Q: The target is the DUF4183 domain-containing protein from Clostridium kluyveri: MAGIKNFTNSTDKKLAITIYIRDGENPGNTAGTQQFSLDRFETKQITYGNARNIYLNGMNVVSMYDGQVTGEQKFIIQRGSPLDDLFNRNNHIWIKVIENLFDISSSND

The starting nanobody, numbered sequentially along the chain, is: QVQLQESGGGLVQAGGSLRLTCALSERPSSSYILGWFRQPPGKEREFVASLRVKDGITHYTDSVKGRFTISRDNAENTLYLQMNSLKTEDTAVYYCAALDLSTSRGGPPSVYWGQGTQVTVSS

A model of the two together, with the target as the first chain:
Amino acid sequence: MAGIKNFTNSTDKKLAITIYIRDGENPGNTAGTQQFSLDRFETKQITYGNARNIYLNGMNVVSMYDGQVTGEQKFIIQRGSPLDDLFNRNNHIWIKVIENLFDISSSND
Amino acid sequence: QVQLQESGGGLVQAGGSLRLTCALSERPSSSYILGWFRQPPGKEREFVASLRVKDGITHYTDSVKGRFTISRDNAENTLYLQMNSLKTEDTAVYYCAALDLSTSRGGPPSVYWGQGTQVTVSS
């Protein structure tokens, strides 16, 4: 069974998202990427990876807004870290803007 | 906690107009984005329009652009959605929302929702 996660864009920006898929359980191993967009305030449910590859190794968020390009990138280095827990223990990722920087957080529905 | 209460929904013929009103229980600070969302029958709630309190910048979903106008009255703590040239696909429960961008990092955003008002557009 593939990974399933909800992503919510809690901003008034259109976002381009790249998720980085882990190969198995070791963050050192990668199984590629998957890309999607989120319109302003949009939630999408994303099915990613496959039965072997249900974990994420990170995420990249990019927007173009009033002639500016802004982005945020998070990569998981260590299994069990707070960042690993953020992406891989919870089923809902929230994207906010706080003080002109993206904030990425998670919770369970 | 800000509370929101919608009004102005109803039954209207296609091509008609309605103005939705959202009363806020307190004056929103510059950290807020105010918005209208709608839930069509059998569908998920979707974005309609937003207004950033800090600078007044507005955004609209493509299907309503040119027909709907979001605005606010700062003196009365009121958000409006003027809906013109209504179509049957605009039928939905309309919700106003306030998103507080001053919320600390590391968590779901603080979003306050109204109870919703039904808009029905007949052919």

A: All structures and binding outcomes here are computed, and none is measured.

Q: What does R52N+L99R do? In CDR2, Arg52 forms a salt bridge with target Asp12, packs against and hydrogen-bonds to target Tyr65, and lies near target Lys13. In CDR3, Leu99 rests on target Phe41.

A: This mutant is a poorer predicted binder, with no reliable pose. Asparagine cannot keep the salt bridge, and arginine brings charge to a hydrophobic contact, so either could be responsible.

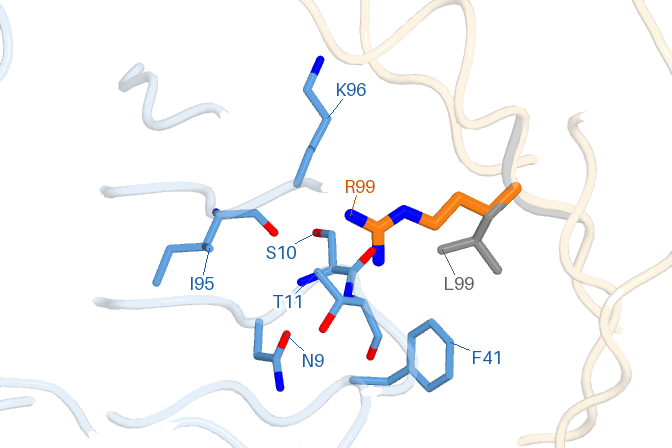
L99R is overlaid on the parent pose near target Phe41 and Lys96, with the old side chain gray, the new one orange and target residues blue. Dashes in these pictures mark polar contacts in a single prediction; a bond that most other predictions lack is treated as absent in the text.

Q: And R52I+R105K? The second mutation replaces a CDR3 arginine that lies against target Ile98.

A: Predicted binding is poorer, and the model cannot place the nanobody with confidence. Lysine preserves the charge at 105, whereas isoleucine offers nothing to pair with target Asp12, making position 52 the likelier cause.

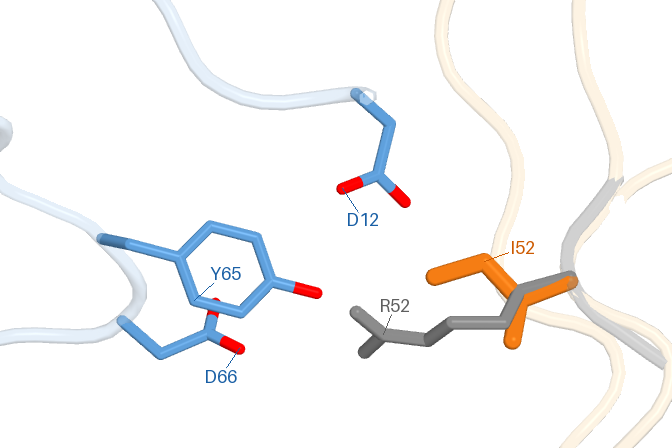
R52I is overlaid on the parent pose beside target Asp12, Tyr65 and Asp66.

Q: R52V+T103Y pairs valine at 52 with a change to Thr103, which only grazes target Ile98. How does it fare?

A: It is a poorer predicted binder and has no dependable pose. Valine is short and uncharged, so the lost salt bridge is again a plausible reason, though the tyrosine may contribute.

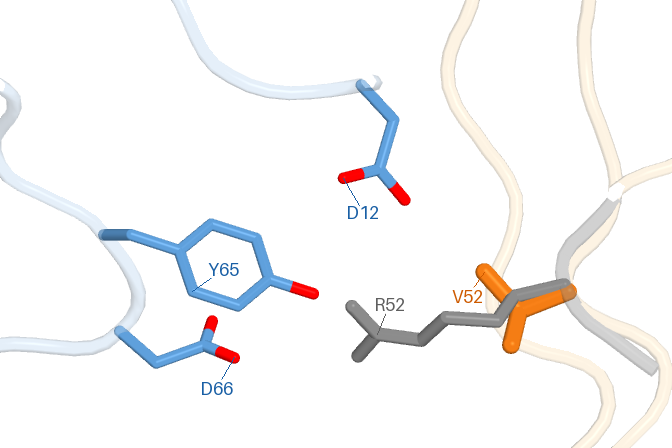
R52V is overlaid on the parent pose with target Asp12, Tyr65 and Asp66.

Q: What about H59F+G106W? His59 in CDR2 packs against target Asp12 and Arg40 and hydrogen-bonds to the latter, while Gly106 makes a backbone hydrogen bond to target Asp103.

A: The result is a poorer predicted binder whose placement is uncertain. Phenylalanine keeps a ring but lacks histidine's hydrogen-bonding nitrogens, and tryptophan may crowd the CDR3 loop.

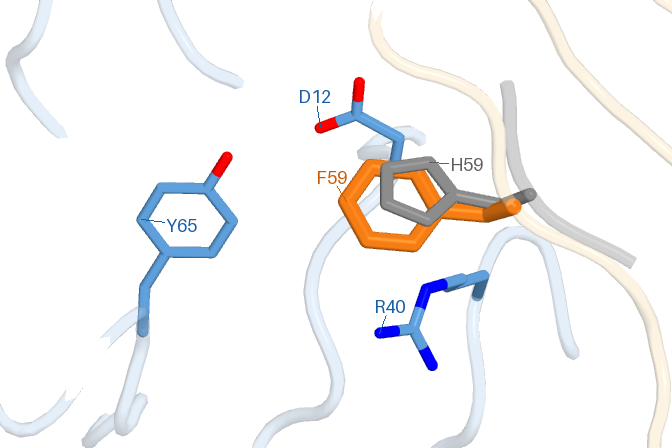
H59F is shown with target Asp12, Arg40 and Tyr65.

Q: In S104T+P109Y, Ser104 starts with a backbone hydrogen bond to target Lys96, and Pro109 sits against target Ser10, Trp94 and Lys96. What happens?

A: The mutant is a poorer predicted binder, without a convincing pose. Threonine is a modest change, so suspicion falls more on losing proline, whose compact ring both packs and restrains the backbone.

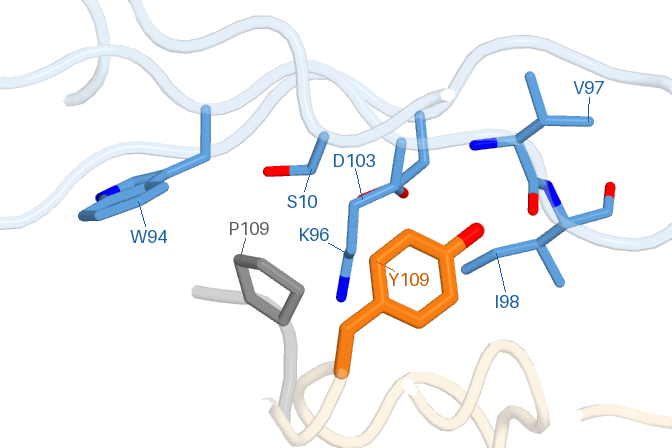
P109Y is overlaid on the parent pose near target Ser10, Trp94 and Lys96.

Q: How about H59W+G107W? Besides the histidine on target Arg40, it changes Gly107, whose backbone hydrogen-bonds to target Lys96 and Ser105.

A: This is a poorer predicted binder, and no trustworthy complex emerges. Glycine probably lets the loop approach the target strands closely, which tryptophan could prevent. The larger ring at 59 may also disturb the bond to Arg40.

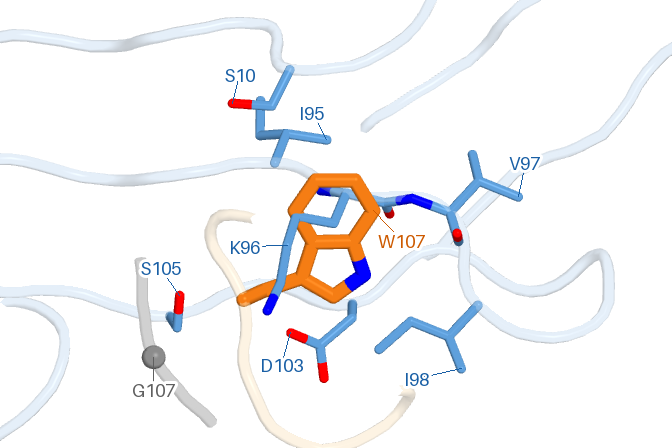
G107W is overlaid on the parent pose among target Lys96, Asp103 and Ser105.

Q: I57Y+P108A alters Ile57 in CDR2, which brushes target Tyr65, and Pro108, which packs against target Trp94 and Ser107. What is the outcome?

A: It makes a poorer predicted binder with an unresolved binding position. Proline rings stack well on tryptophan, and alanine offers less surface and less rigidity. The tyrosine's share is unknown.

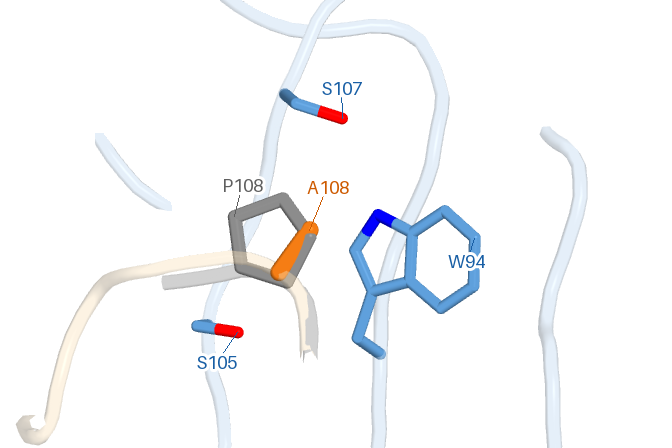
P108A is shown with target Trp94, Ser105 and Ser107.

Q: What does R52Y+P109G do to the sites facing target Asp12 and Trp94?

A: It gives a poorer predicted binder that lacks a reliable pose. Tyrosine can hydrogen-bond but supplies no positive charge for Asp12, and glycine removes the ring that met Trp94. Both losses could matter.

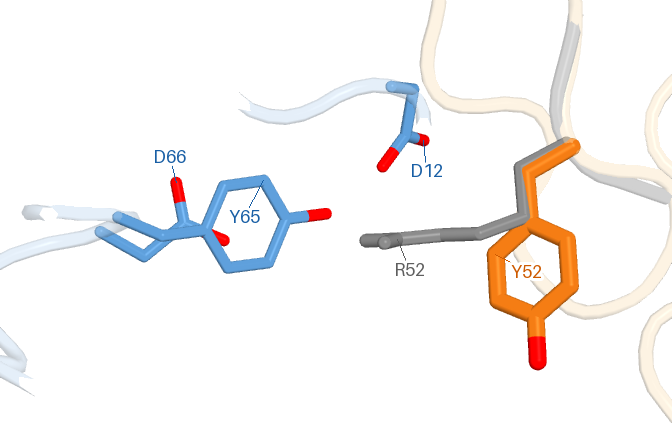
R52Y is overlaid on the parent pose near target Asp12, Tyr65 and Asp66.

Q: I33V+P109G combines that glycine with a shorter residue in CDR1, where Ile33 contacts target Asp12 and Phe41. How does it compare?

A: Predicted binding is poorer, with no settled pose. P109G now hurts or accompanies a loss with Arg52 intact, which suggests the proline matters, although valine may also pack less fully against Phe41.

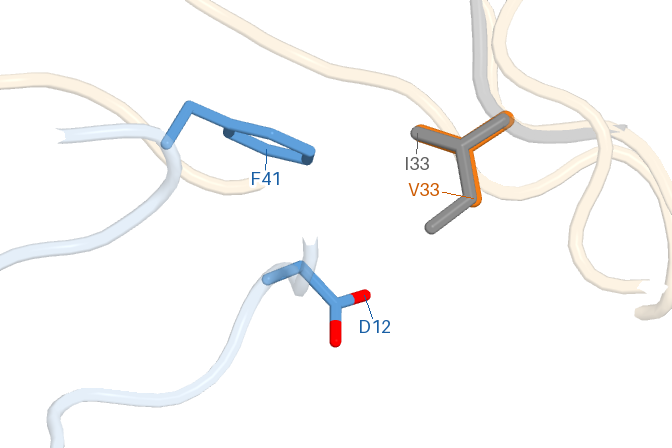
I33V is overlaid on the parent pose beside target Asp12 and Phe41.

Q: What about S104P+G106A, at the residues whose backbones bond to target Lys96 and Asp103?

A: The mutant is a poorer predicted binder, and its docking is uncertain. Proline has no backbone NH, and both mutations restrict the shapes CDR3 can take, which may shift it away from the target strands.

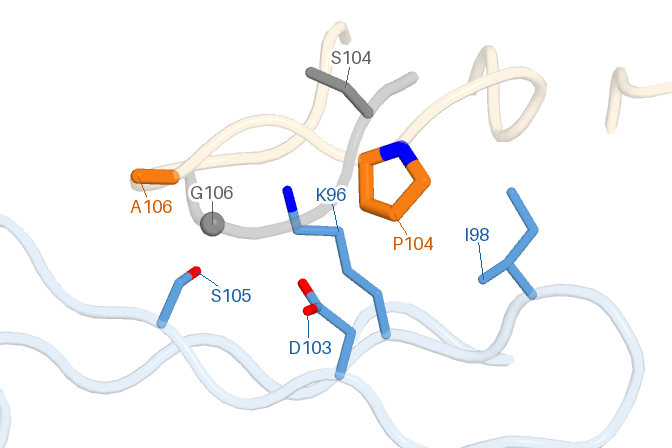
S104P+G106A is shown with target Lys96, Ile98, Asp103 and Ser105.

Q: L101Q+T103K changes two CDR3 residues with only glancing contacts, Leu101 to target Val97 and Ile98, and Thr103 to Ile98. What follows?

A: This mutant is a far better predicted binder and becomes the parent sequence. Gln101 lightly touches target Ser10, Val97 and Ile98, while Lys103 has no consistent contact. The nanobody's Ser104 gains packing against target Lys96, and its Arg105 stops packing on Ile98.

These contacts hardly explain so large a gain. Polar side chains may suit these apparently exposed positions, but neither mutation can be credited alone.

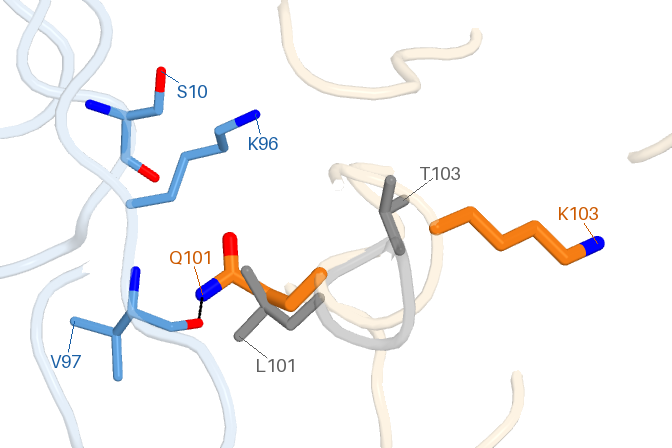
L101Q+T103K is shown with target Ser10, Lys96 and Val97.

Q: On this parent sequence, what does L99H+S102K do? Leu99 lies against target Phe41, and Ser102 has no regular contact.

A: It is a comparable predicted binder, so the parent sequence stays. His99 still packs against Phe41 and Lys102 finds no lasting partner. The nanobody loses Ser104's packing and Gly107's backbone bond to target Lys96. Histidine's ring appears able to stand in for leucine.

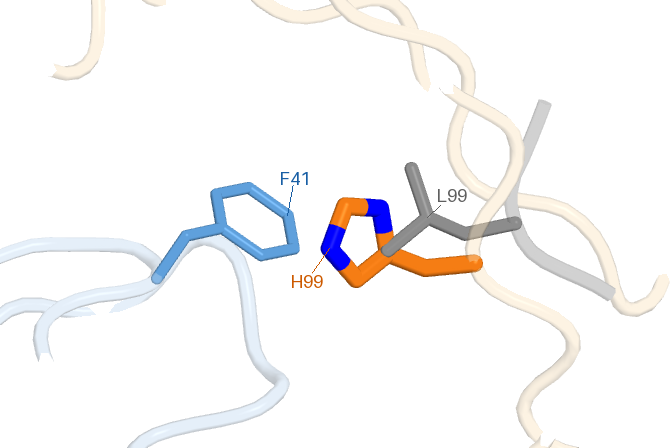
L99H is shown beside target Phe41.

Q: And G106N+P108K? In the parent sequence, Gly106 just skims target Lys96 and Ser105, and Pro108 rests on target Trp94.

A: That is a far poorer predicted binder, with no credible pose. Lysine replaces a rigid ring with a flexible, charged chain, probably weakening the Trp94 contact, though this pair alone cannot separate the two mutations.

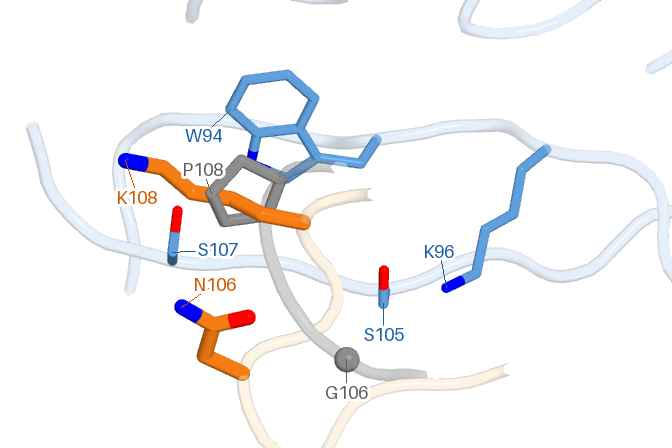
G106N+P108K is shown with target Trp94, Lys96, Ser105 and Ser107.

Q: Q101D+P108S changes the same proline and the glutamine that grazes target Ser10, Val97 and Ile98. How does it do?

A: Predicted binding is far poorer, and the nanobody cannot be placed reliably. Small, polar serine is probably a weak substitute against target Trp94. Aspartate might also be repelled by target Glu99.

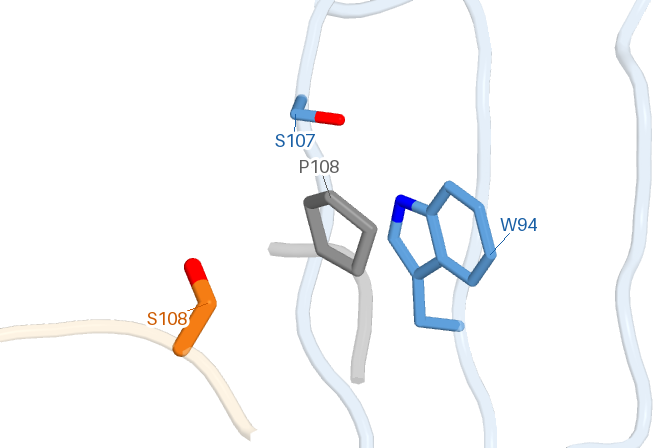
P108S is overlaid on the parent pose near target Trp94 and Ser107.

Q: What of S50F+G106D? Ser50 in CDR2 now makes only slight contact with target Asp12 and Phe41, as Gly106 does with target Lys96 and Ser105.

A: The mutant is a far poorer predicted binder without a dependable pose. Phenylalanine may overfill the space around Phe41, and aspartate could bring a like charge near target Asp103.

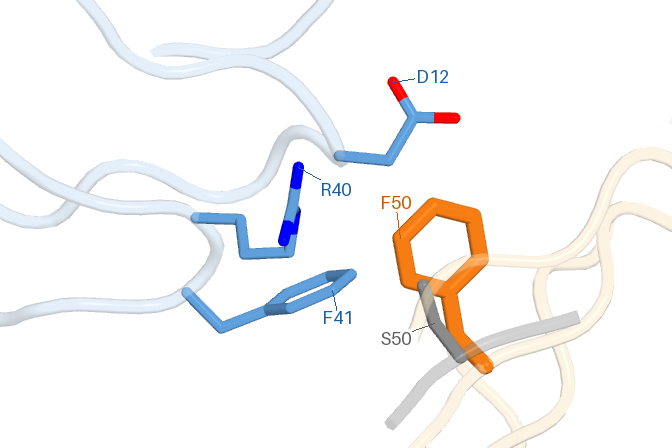
S50F is shown with target Asp12, Arg40 and Phe41.

Q: In I57Y+P108Q, Ile57 has no persistent contact in the parent sequence, and Pro108 meets target Trp94. What is predicted?

A: It is a far poorer predicted binder, with its position left uncertain. Glutamine presumably cannot reproduce proline's packing or stiffness. Tyr57 only appears alongside a mutation at 108, so its own effect remains unknown.

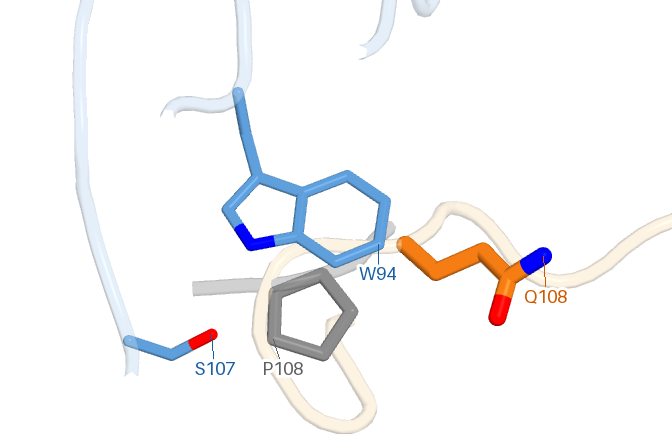
P108Q is shown with target Trp94 and Ser107.

Q: How does S104N+P108G fare? Ser104 packs against target Lys96 and bonds to it through the backbone, while Pro108 covers target Trp94.

A: The outcome is a far poorer predicted binder with no convincing complex. Glycine removes the ring and loosens the loop. Different replacements of Pro108 all accompany losses, which implicates that position, although Asn104 may add to the damage.

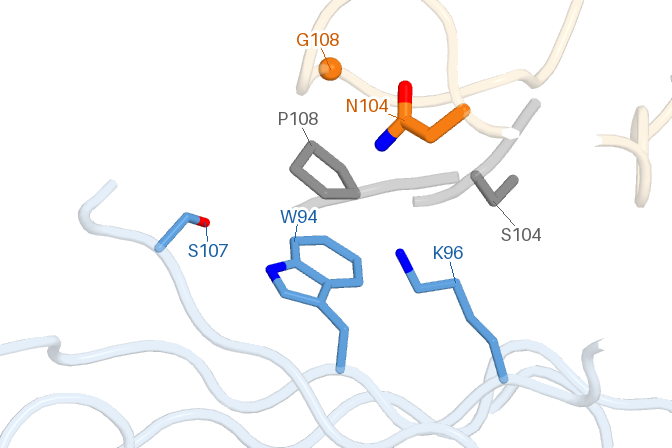
S104N+P108G is overlaid on the parent pose with target Trp94, Lys96 and Ser107.

Q: What does I33L+G106N do? Ile33 packs against target Asp12 and Phe41, and Gly106 lightly touches target Lys96 and Ser105.

A: This mutant is a better predicted binder and becomes the parent sequence. Leu33 keeps both contacts, and Asn106 grazes target Lys96, Ser105 and Ser106. The nanobody's Gln101 gains a backbone-to-backbone hydrogen bond with target Glu99, while its Ser104 no longer packs on Lys96.

A small shift in CDR3 may explain the gain, but the two mutations cannot be separated. Since Asn106 is tolerated here, P108K is the likelier problem in G106N+P108K.

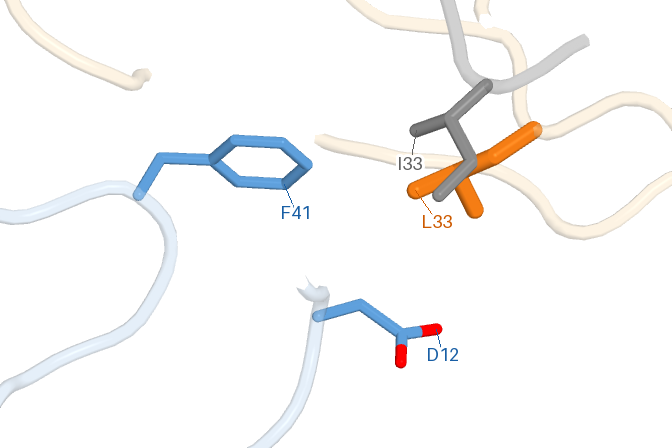
I33L is shown with target Asp12 and Phe41.

Q: Which design is best overall?

A: I33L+L101Q+T103K+G106N is a far better predicted binder than the start, with a moderately confident interface. Its sequence is: QVQLQESGGGLVQAGGSLRLTCALSERPSSSYLLGWFRQPPGKEREFVASLRVKDGITHYTDSVKGRFTISRDNAENTLYLQMNSLKTEDTAVYYCAALDQSKSRNGPPSVYWGQGTQVTVSS

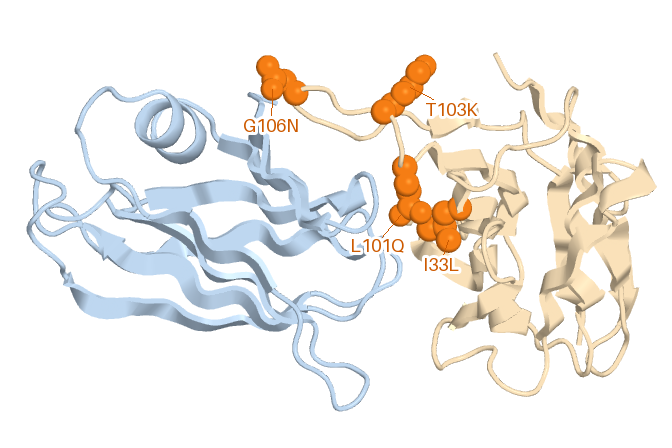
The final complex shows the target in pale blue, the binder in pale orange and the side chains that differ from the start as orange spheres.

Q: What does this target want from a binder?

A: The predictions favor two contact areas. At the target's Asp12, Arg40 and Phe41, the nanobody surrounds Phe41 with hydrophobic Leu33, Phe37, Phe47 and Leu99, with histidine tolerated at 99. Its Arg52 supplies a positive charge for Asp12, and His59 a ring that hydrogen-bonds to Arg40.

Along the target's strands, the predictions favor the nanobody's Pro108 and Pro109 against Trp94, and Gly107 bonding through its backbone to Lys96 and Ser105. The nanobody's Arg105 also bonds to Lys96 through its backbone, and Ser104 packs on target Ile98. Polar Gln101, Lys103 and Asn106 suit the less engaged loop positions.

The predictions disfavor replacing either proline, removing the charge at 52, or putting bulky aromatics at 50, 59, 106 or 107. Because every mutation comes in a pair, these preferences are inferences, best supported at 52, 108 and 109.